User: The target is a bacterial glycoside hydrolase family 13 N-terminal domain-containing protein: MSSNVTIGSSAPLGATVQPSGVNFSVYSKNVSLVELLLFDSEDDIKPARVIALDAQKNRTYHYWHVLVPGLEPGQLYGFRATGEFNPKQGLRGRRAAVRPG

The starting antibody Fv, numbered sequentially along each chain, is: VH: QVQLVQSGAEVKKPGASVKVSCKASGYTFTGFSISWVRQAPGQGIEWMGWINAGDGNTNYAQKVQGRVTMTTDRSTSTAYMDLRSLRSDDTAVYYCARQKIILPGDYSDGDPFGVWGQGTTVTVSS VL: DVVMTQSPLSLPVTLGQPASISCRSSQSLLNIYGYTNLNWFQQRPGQSPRRLIYKVSNRDSGVPDRFSGSGSGTDFTLKISRVEAEDVGFYYCMQATLGQYTFGGGTKVEIK

The two are predicted to dock like this:
Amino acid sequence: MSSNVTIGSSAPLGATVQPSGVNFSVYSKNVSLVELLLFDSEDDIKPARVIALDAQKNRTYHYWHVLVPGLEPGQLYGFRATGEFNPKQGLRGRRAAVRPG
Amino acid sequence: QVQLVQSGAEVKKPGASVKVSCKASGYTFTGFSISWVRQAPGQGIEWMGWINAGDGNTNYAQKVQGRVTMTTDRSTSTAYMDLRSLRSDDTAVYYCARQKIILPGDYSDGDPFGVWGQGTTVTVSS
Amino acid sequence: DVVMTQSPLSLPVTLGQPASISCRSSQSLLNIYGYTNLNWFQQRPGQSPRRLIYKVSNRDSGVPDRFSGSGSGTDFTLKISRVEAEDVGFYYCMQATLGQYTFGGGTKVEIK
Repeated sequence: MSSNVTIGSSAPLGATVQPSGVNFSVYSKNVSLVELLLFDSEDDIKPARVIALDAQKNRTYHYWHVLVPGLEPGQLYGFRATGEFNPKQGLRGRRAAVRPG
Repeated sequence: QVQLVQSGAEVKKPGASVKVSCKASGYTFTGFSISWVRQAPGQGIEWMGWINAGDGNTNYAQKVQGRVTMTTDRSTSTAYMDLRSLRSDDTAVYYCARQKIILPGDYSDGDPFGVWGQGTTVTVSS
Repeated sequence: DVVMTQSPLSLPVTLGQPASISCRSSQSLLNIYGYTNLNWFQQRPGQSPRRLIYKVSNRDSGVPDRFSGSGSGTDFTLKISRVEAEDVGFYYCMQATLGQYTFGGGTKVEIK
């Protein structure tokens, strides 16, 4: 069963509030895996949720994207990526909060 | 406020069907799933299944597979649970509860059943 | 299928004393990212269940700090540090990590 609504859109970049959730898009080149990290608190080291994006369904060119239902403005998030030739994971940017519209 | 309000009590004979409704308010209905559970008199809680209000996908518990159909009506923000071929041991209080939508690749989903409906008593007797 | 076993089935307590409820799963509830979706629910007489604890140890909004959850793998515990009259009722653990959702059989807490 396909759920195309959760694939999201490659634009705009960052976090975009939509009626049923938040769309995320991040540019990342030369990687085999991108993970969306969701946090409950700015002080948390371990994310509360980790959502691994599918390279075939959740990627357009070098933009990795997903629509996460049920999220609201203020949700803390970040991204983590694994290089194609380097198995170590790397964080992409600082944690951010989903901004109101 | 986030609320789930269920339909009223039902009395049914064996072999009949029952359809319980669960109207959601205070949040974006299509952003969540609705689970159904039941509790027979004096007994524990049994999970029956969930429906994803965003895409209509369902996951039914093995015990009720084949006898249950869960649906939603997005225009009224209402979930339905239809249980067929009723038996006396289907007598229970039926609850709906909200949970997050499970995504592919999401191995950490841990927030089910934060909001519950008030319950619907279904009595099956001859 | 995952089986969730609670003990004790009945727990008479004296007001102001601690209470402890055990929940054991037939297989580990730890997923590949190190998360465990083990939850605790309270059902007061005549009411709908209410979530107390999610993901082993996180108290839900509005839950008093006398409730705490702990455990890992297959063994989990709900503790009430000082039982109050409003705490009487049934308590259920529930796993949501392994596909189908499974409740424990319940523990009745009552004042002796």

Reply: All structures and binding effects here, however plausible, are computed rather than measured.

User: Is the VH Leu103Gln + VH Tyr107Trp variant predicted to bind more strongly than the starting baseline?

Reply: No, it appears to bind far more weakly, with no reliable pose. VH Leu103 rests against target Thr6, Val68 and Pro69, a largely nonpolar patch that probably suits glutamine poorly. VH Tyr107 only grazes target Val50, but a larger ring could also interfere.

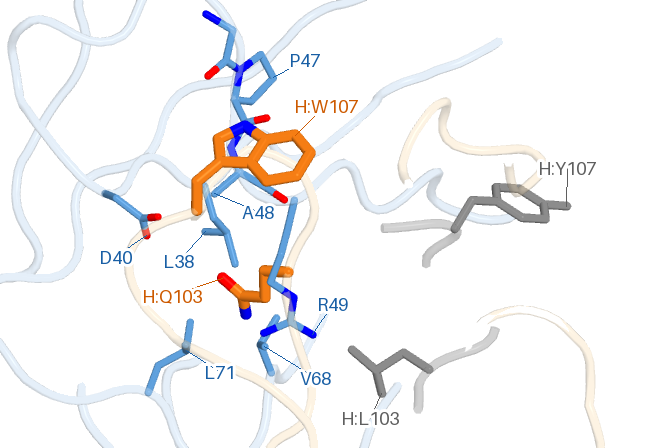
VH Leu103Gln + VH Tyr107Trp on the baseline pose near target Arg49 and Val68, with old side chains gray, new ones orange and target residues blue. In every panel, a dashed line is a polar contact in that particular model; the discussion ignores those that don't recur across predictions.

User: What is the expected outcome of VH Phe32Leu + VH Asp106Gly + VL Tyr35Ser?

Reply: Probably greatly diminished binding, and the pose becomes uncertain. Glycine cannot keep VH Asp106's salt bridge to target Arg49. Serine lacks the ring that VL Tyr35 lays over target Lys46, Pro47, Ala48 and Val50, and VH Phe32's contact with target Gly70 may suffer too.

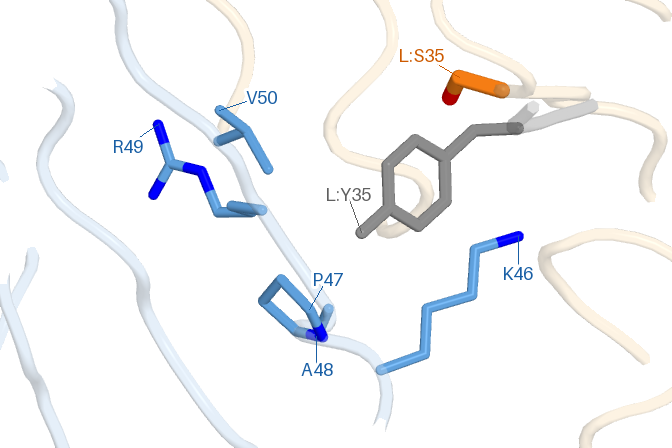
VL Tyr35Ser on the baseline pose, beside target Lys46 through Val50.

User: Imagine the baseline with VH Phe32Gln + VH Gly105Leu + VL Tyr35Trp. How would its affinity compare?

Reply: Predicted affinity is much lower, with no dependable pose. VH Gly105 forms a backbone-to-backbone hydrogen bond with target Ala52, a close approach that may leave no room for leucine. Both aromatic contacts change as well, so the cause is unresolved.

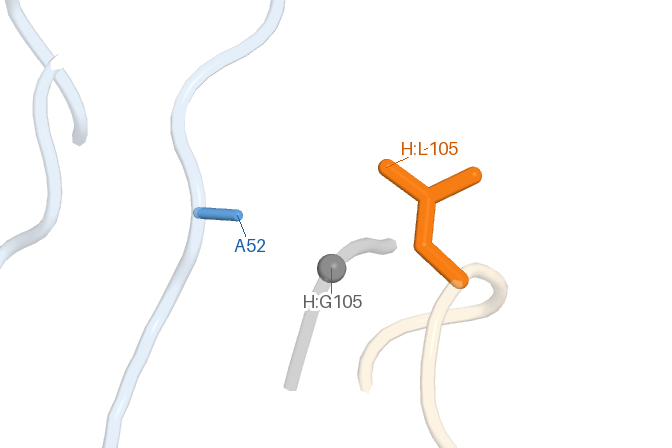
VH Gly105Leu on the baseline pose, beside target Ala52.

User: Does VH Gly105Tyr + VL Tyr35Leu lose affinity?

Reply: Yes, a large loss is predicted, and no convincing complex emerges. Again a bulky side chain lands where the VH backbone meets target Ala52, though losing the flat VL ring over target Pro47 could matter as much.

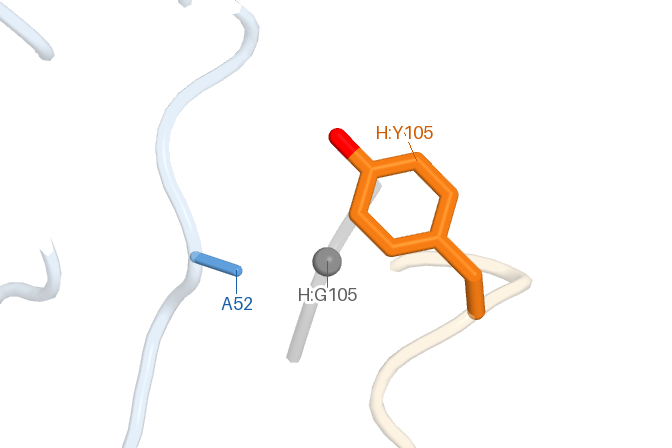
VH Gly105Tyr on the baseline pose, next to target Ala52.

User: Is VH Ile101Val + VH Leu103Tyr likely to gain or lose affinity?

Reply: Likely to lose a great deal, with the placement unresolved. Both original side chains in this CDR-H3 loop touch target Pro69. Valine shortens one, while tyrosine may be too large to replace the other.

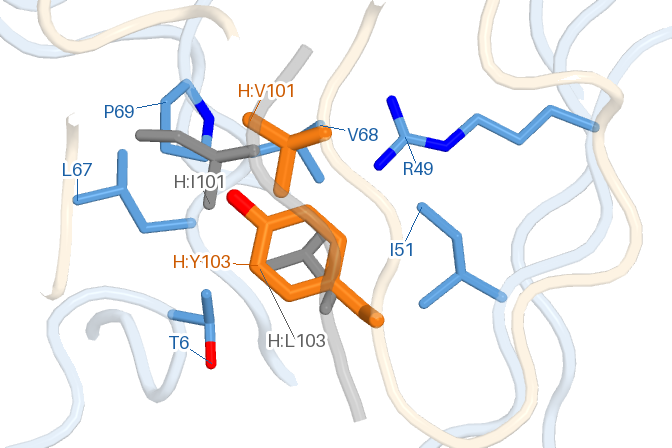
VH Ile101Val + VH Leu103Tyr near target Thr6, Val68 and Pro69.

User: How does VH Gly31Tyr + VH Phe32Gln + VH Asp106Glu alter recognition?

Reply: Predicted recognition is about unchanged, so the baseline stays. VH Glu106 keeps the salt bridge to target Arg49 and the packing on Ile51. VH Gln32 lets go of target Gly70, but VH Tyr31 now leans on it, trading the glycine's backbone hydrogen bond there for a bond to target Pro19's backbone. VH Thr28 and VL Lys55 lose their contacts, so gains and losses may cancel.

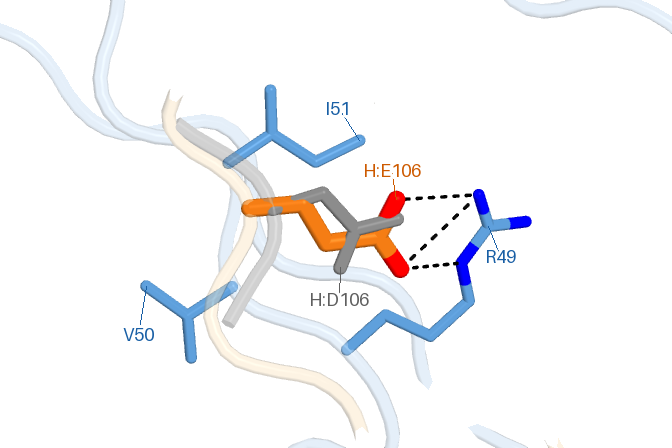
VH Asp106Glu beside target Arg49, Val50 and Ile51.

User: Is VH Asn57Lys + VL Tyr35Phe predicted to bind more strongly?

Reply: Yes, it appears to, and it becomes the baseline. VL Phe35 gives up target Lys46 and the hydrogen bond to Pro47's backbone but still covers Pro47, Ala48 and Val50, suggesting that the ring matters more than the hydroxyl. VH residue 57 moves from packing on target Met1 to brushing Ser3. Hydrogen bonds also appear from VH Ile101's backbone to target Arg49 and from VL Tyr54 to target Asp40.

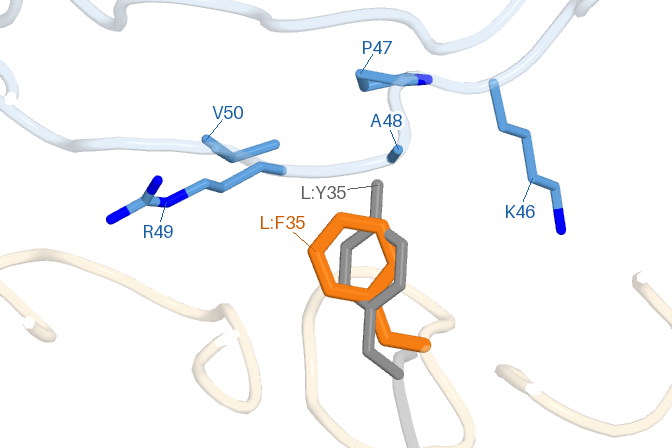
VL Tyr35Phe beside target Lys46 through Val50.

User: What is the expected outcome of VH Gly54Ile + VH Leu103Thr?

Reply: Probably sharply diminished binding, without a trustworthy pose. Threonine is smaller and more polar than leucine and may cover target Val68 and Pro69 poorly. VH Gly54 has no lasting contact, but isoleucine could strain its loop.

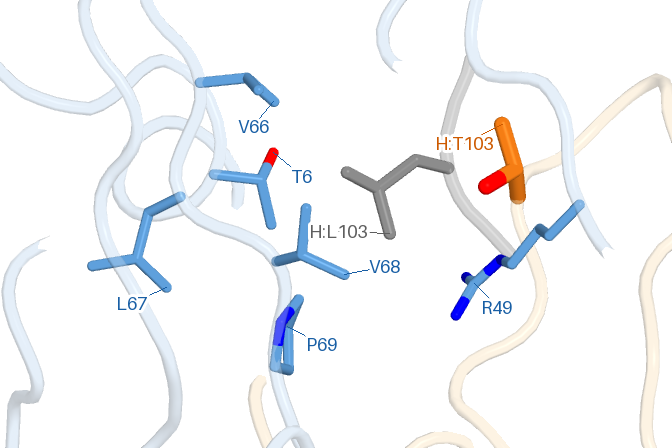
VH Leu103Thr on the baseline pose, near target Thr6, Val68 and Pro69.

User: How would affinity compare with only VH Leu103Ile + VH Tyr107His changed?

Reply: It is predicted to be far lower, and the pose is uncertain. Isoleucine keeps the nonpolar character, and VH Tyr107 hydrogen-bonds to target Val50 backbone to backbone, which histidine could also do. These contacts do not explain the drop.

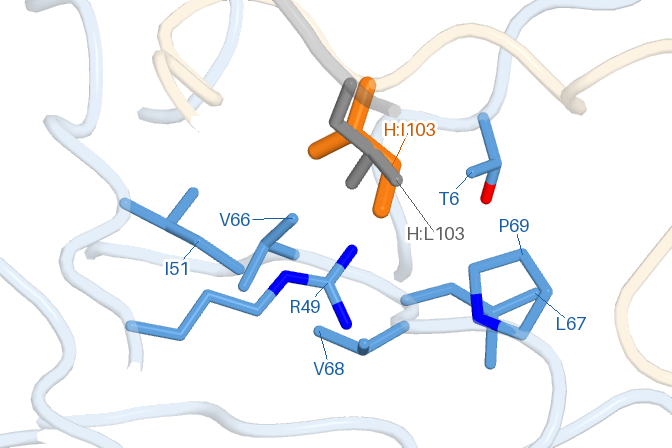
VH Leu103Ile near target Thr6, Ile51, Val68 and Pro69.

User: Does VH Ser108Gly + VH Asp109Gly lose affinity?

Reply: No, it gains substantially in the predictions and becomes the baseline. VH Ser108 packs against target Arg49 and VH Asp109 has no stable contact, whereas the glycines merely skim the Ala48 and Arg49 stretch. VL Tyr54's hydrogen bond also disappears. Contacts do not account for the gain, but extra room or backbone freedom may help CDR-H3 settle.

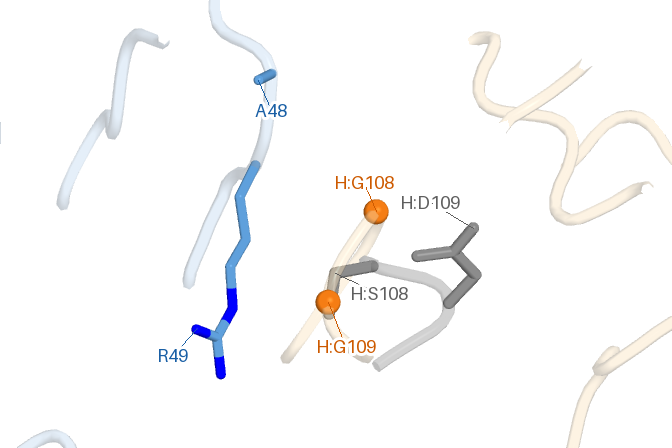
VH Ser108Gly + VH Asp109Gly beside target Ala48 and Arg49.

User: Is VH Phe32Ser + VH Gly108Tyr likely to gain or lose affinity?

Reply: Likely to lose heavily, with no reliable placement. Tyrosine may crowd target Ala48 and Arg49, which the glycine only brushes, while serine removes the ring resting on target Gly70.

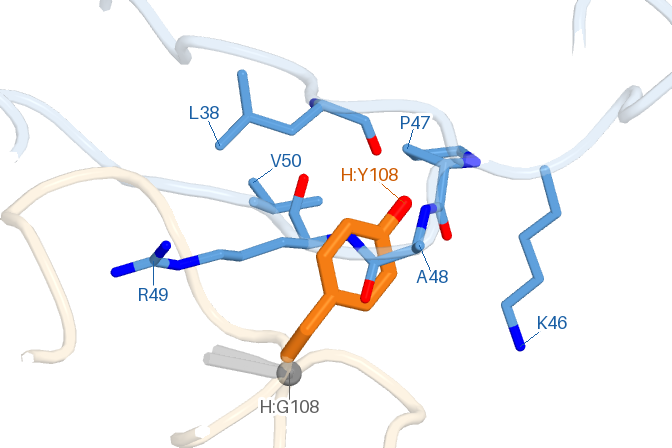
VH Gly108Tyr on the baseline pose, near target Pro47, Ala48 and Arg49.

User: How does VH Asp55Asn + VH Leu103Ile alter recognition?

Reply: Predicted recognition worsens. VH Ile103 keeps leucine's contacts and adds target Ile51, and VH Gly31 regains its backbone bond to target Gly70. VH residue 55 loses its charge and a faint touch on target Met1, still grazing Ser2 and Ser3. The charge might matter, but the contacts offer no clear explanation.

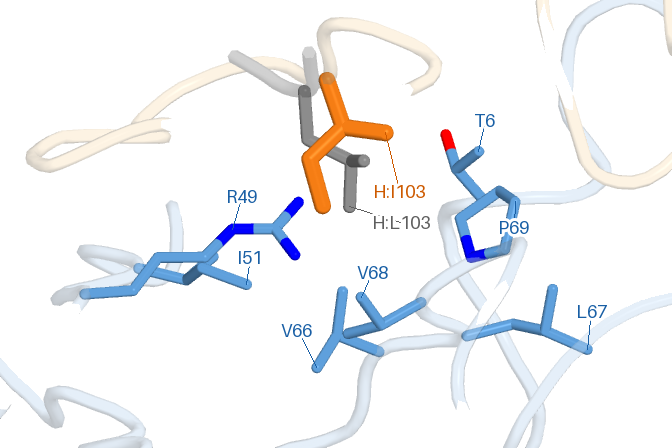
VH Leu103Ile among target Thr6, Ile51, Val68 and Pro69.

User: Is VH Gly56Ser + VH Tyr107Ser + VH Gly109Gln predicted to bind more strongly?

Reply: No, it appears to bind more weakly. VH Ser107 keeps the backbone pairing with target Val50 and adds hydrogen bonding and packing there. VH Ser56 stays out of contact, and VH Gln109 only skims target Ala48 and Arg49. However, VL Tyr33 loses its hold on target Glu35 and Val50, which may outweigh the additions.

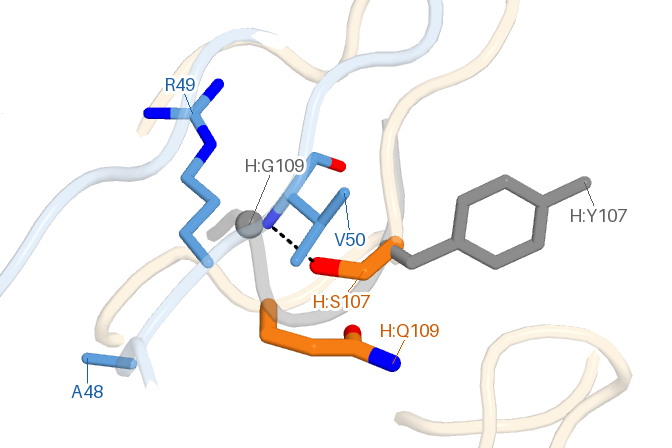
VH Tyr107Ser + VH Gly109Gln beside target Ala48, Arg49 and Val50.

User: What is the expected outcome of VH Gly109Ala + VL Gly34Ile?

Reply: Probably greatly diminished binding. VH Ala109 grazes target Arg49 as glycine does. VL residue 34 goes from no steady contact to pressing on target Pro47 through Val50, and its neighbours gain other contacts. Yet VL Tyr33 loses target Glu35 and VL Phe35 loses target Ala48, suggesting that the added bulk displaces useful interactions.

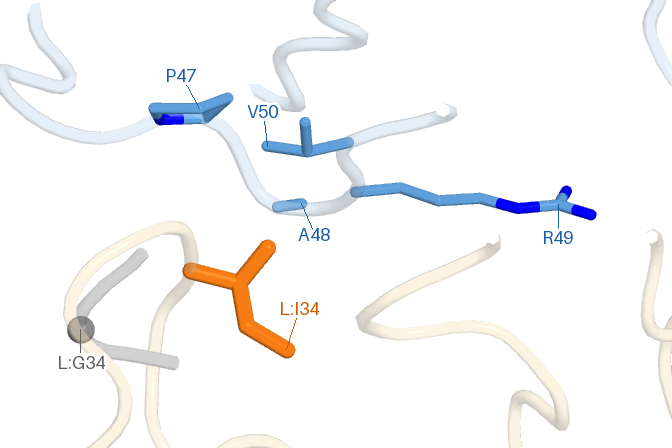
VL Gly34Ile beside target Pro47 through Val50, with the baseline laid onto the new pose.

User: How would affinity compare with only VH Gly108Glu + VL Phe35Asp changed?

Reply: Predicted affinity is much lower, and no credible pose emerges. Aspartate puts a charge where the ring covers target Pro47 through Val50, a mostly nonpolar stretch. Glutamate might seem suited to target Arg49, but may not fit in glycine's place.

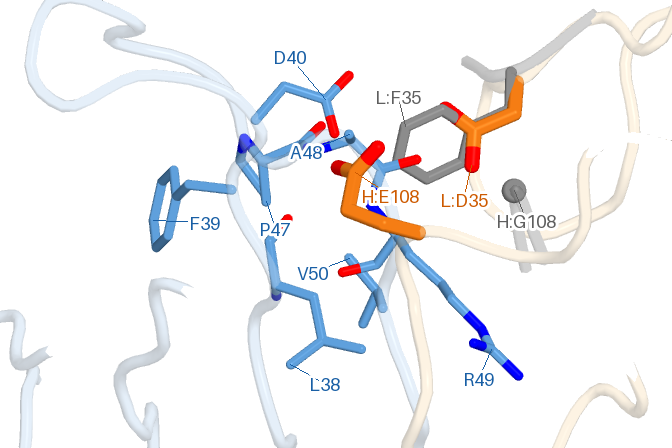
VH Gly108Glu + VL Phe35Asp on the baseline pose, near target Asp40 and Pro47 through Val50.

User: Does VH Asp55Thr + VH Gly108Glu lose affinity?

Reply: Yes, a large loss is predicted, again with an uncertain pose. The VL ring is intact here, which strengthens the suspicion about glutamate near target Ala48 and Arg49. Still, replacing VH Asp55, which lightly touches target Met1 through Ser3, could contribute.

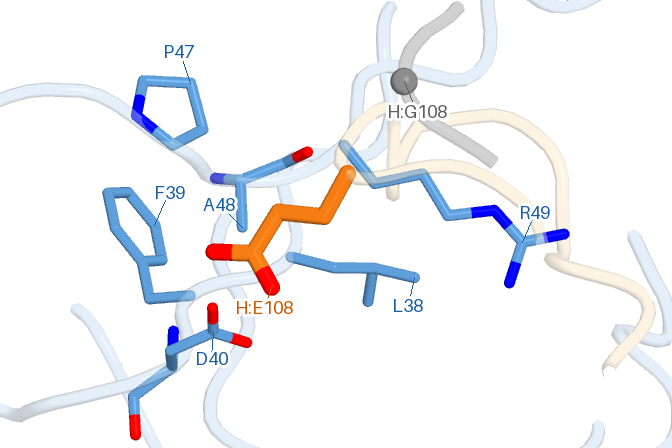
VH Gly108Glu on the baseline pose, near target Asp40, Ala48 and Arg49.

User: Is VH Gly54Lys + VH Asp55Lys + VH Gly56Ser likely to gain or lose affinity?

Reply: Likely to lose a lot, with no dependable pose. Only the aspartate touches the target, faintly, at its N-terminus. Replacing both glycines may distort CDR-H2, and the lysines crowd positive charge beside VH Lys57.

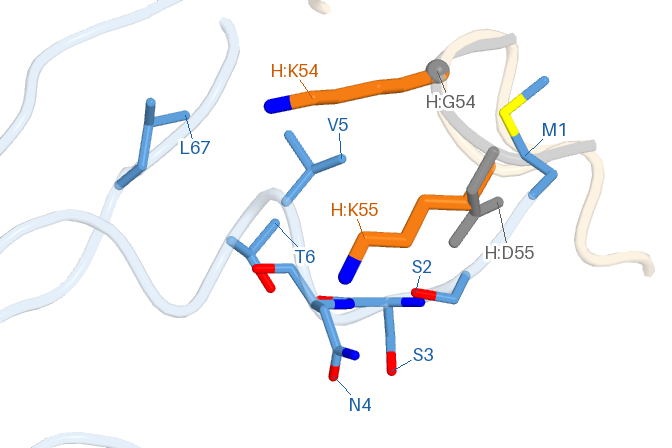
VH Gly54Lys + VH Asp55Lys on the baseline pose, near target Met1 through Thr6.

User: How does VH Lys100Arg + VH Leu103Ile + VL Asn31Asp alter recognition?

Reply: Predicted recognition improves, and these mutations are kept. VH Ile103 retains target Thr6 and Pro69 and exchanges Val68 for Ile51. VH residue 100, previously without steady contact, now sits near the like-charged target Arg49, and VL residue 31 remains out of contact. The contacts do not explain the gain, and isoleucine also appears in variants predicted to be weaker, so it cannot take the credit.

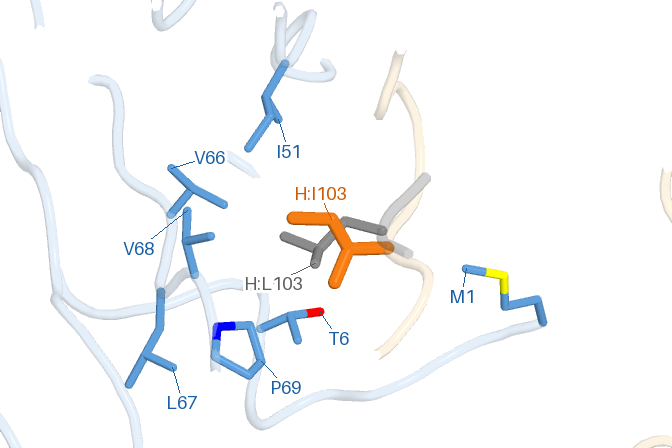
VH Leu103Ile near target Thr6, Ile51 and Pro69.

User: Which design is best overall?

Reply: This last one, which combines the mutations of trials 7, 10 and 18. It has a confidently modelled interface and is predicted to bind far better than the start: VH: QVQLVQSGAEVKKPGASVKVSCKASGYTFTGFSISWVRQAPGQGIEWMGWINAGDGKTNYAQKVQGRVTMTTDRSTSTAYMDLRSLRSDDTAVYYCARQRIIIPGDYGGGDPFGVWGQGTTVTVSS VL: DVVMTQSPLSLPVTLGQPASISCRSSQSLLDIYGFTNLNWFQQRPGQSPRRLIYKVSNRDSGVPDRFSGSGSGTDFTLKISRVEAEDVGFYYCMQATLGQYTFGGGTKVEIK

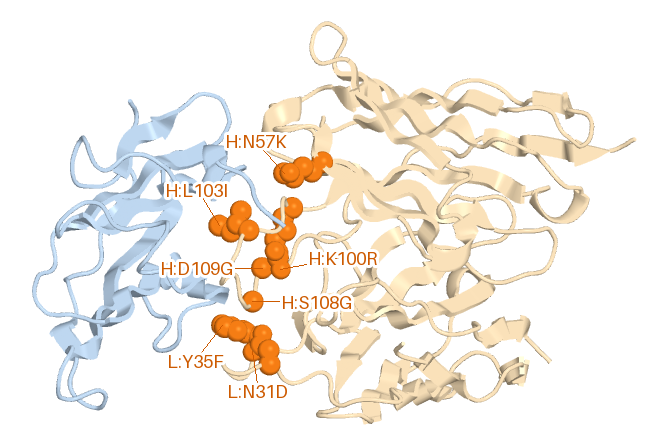
The final complex, with the target pale blue, the binder pale orange and side chains that differ from the start as orange spheres.

User: What does this target want from a binder?

Reply: The predictions favor close backbone pairing with target Val50 and Ala52, supplied by VH Tyr107 and Gly105. Beside it, they favor an acidic side chain at VH 106 for target Arg49, and aliphatic ones at VH 101 and 103 around target Pro69, with leucine or isoleucine at 103. Phenylalanine at VL 35 covers target Pro47 through Val50, while VL Tyr33 hydrogen-bonds to target Glu35. At the edges, VH Phe32 rests on target Gly70, and VH Asp55 and Lys57 hydrogen-bond near the target's N-terminus.

They also favor glycines at VH 108 and 109. They disfavor bulk at VH 54, 105 and 108 or VL 34, polar or aromatic residues at VH 103, and removal of the VL 35 ring. Every trial combines mutations, so these preferences remain inferences.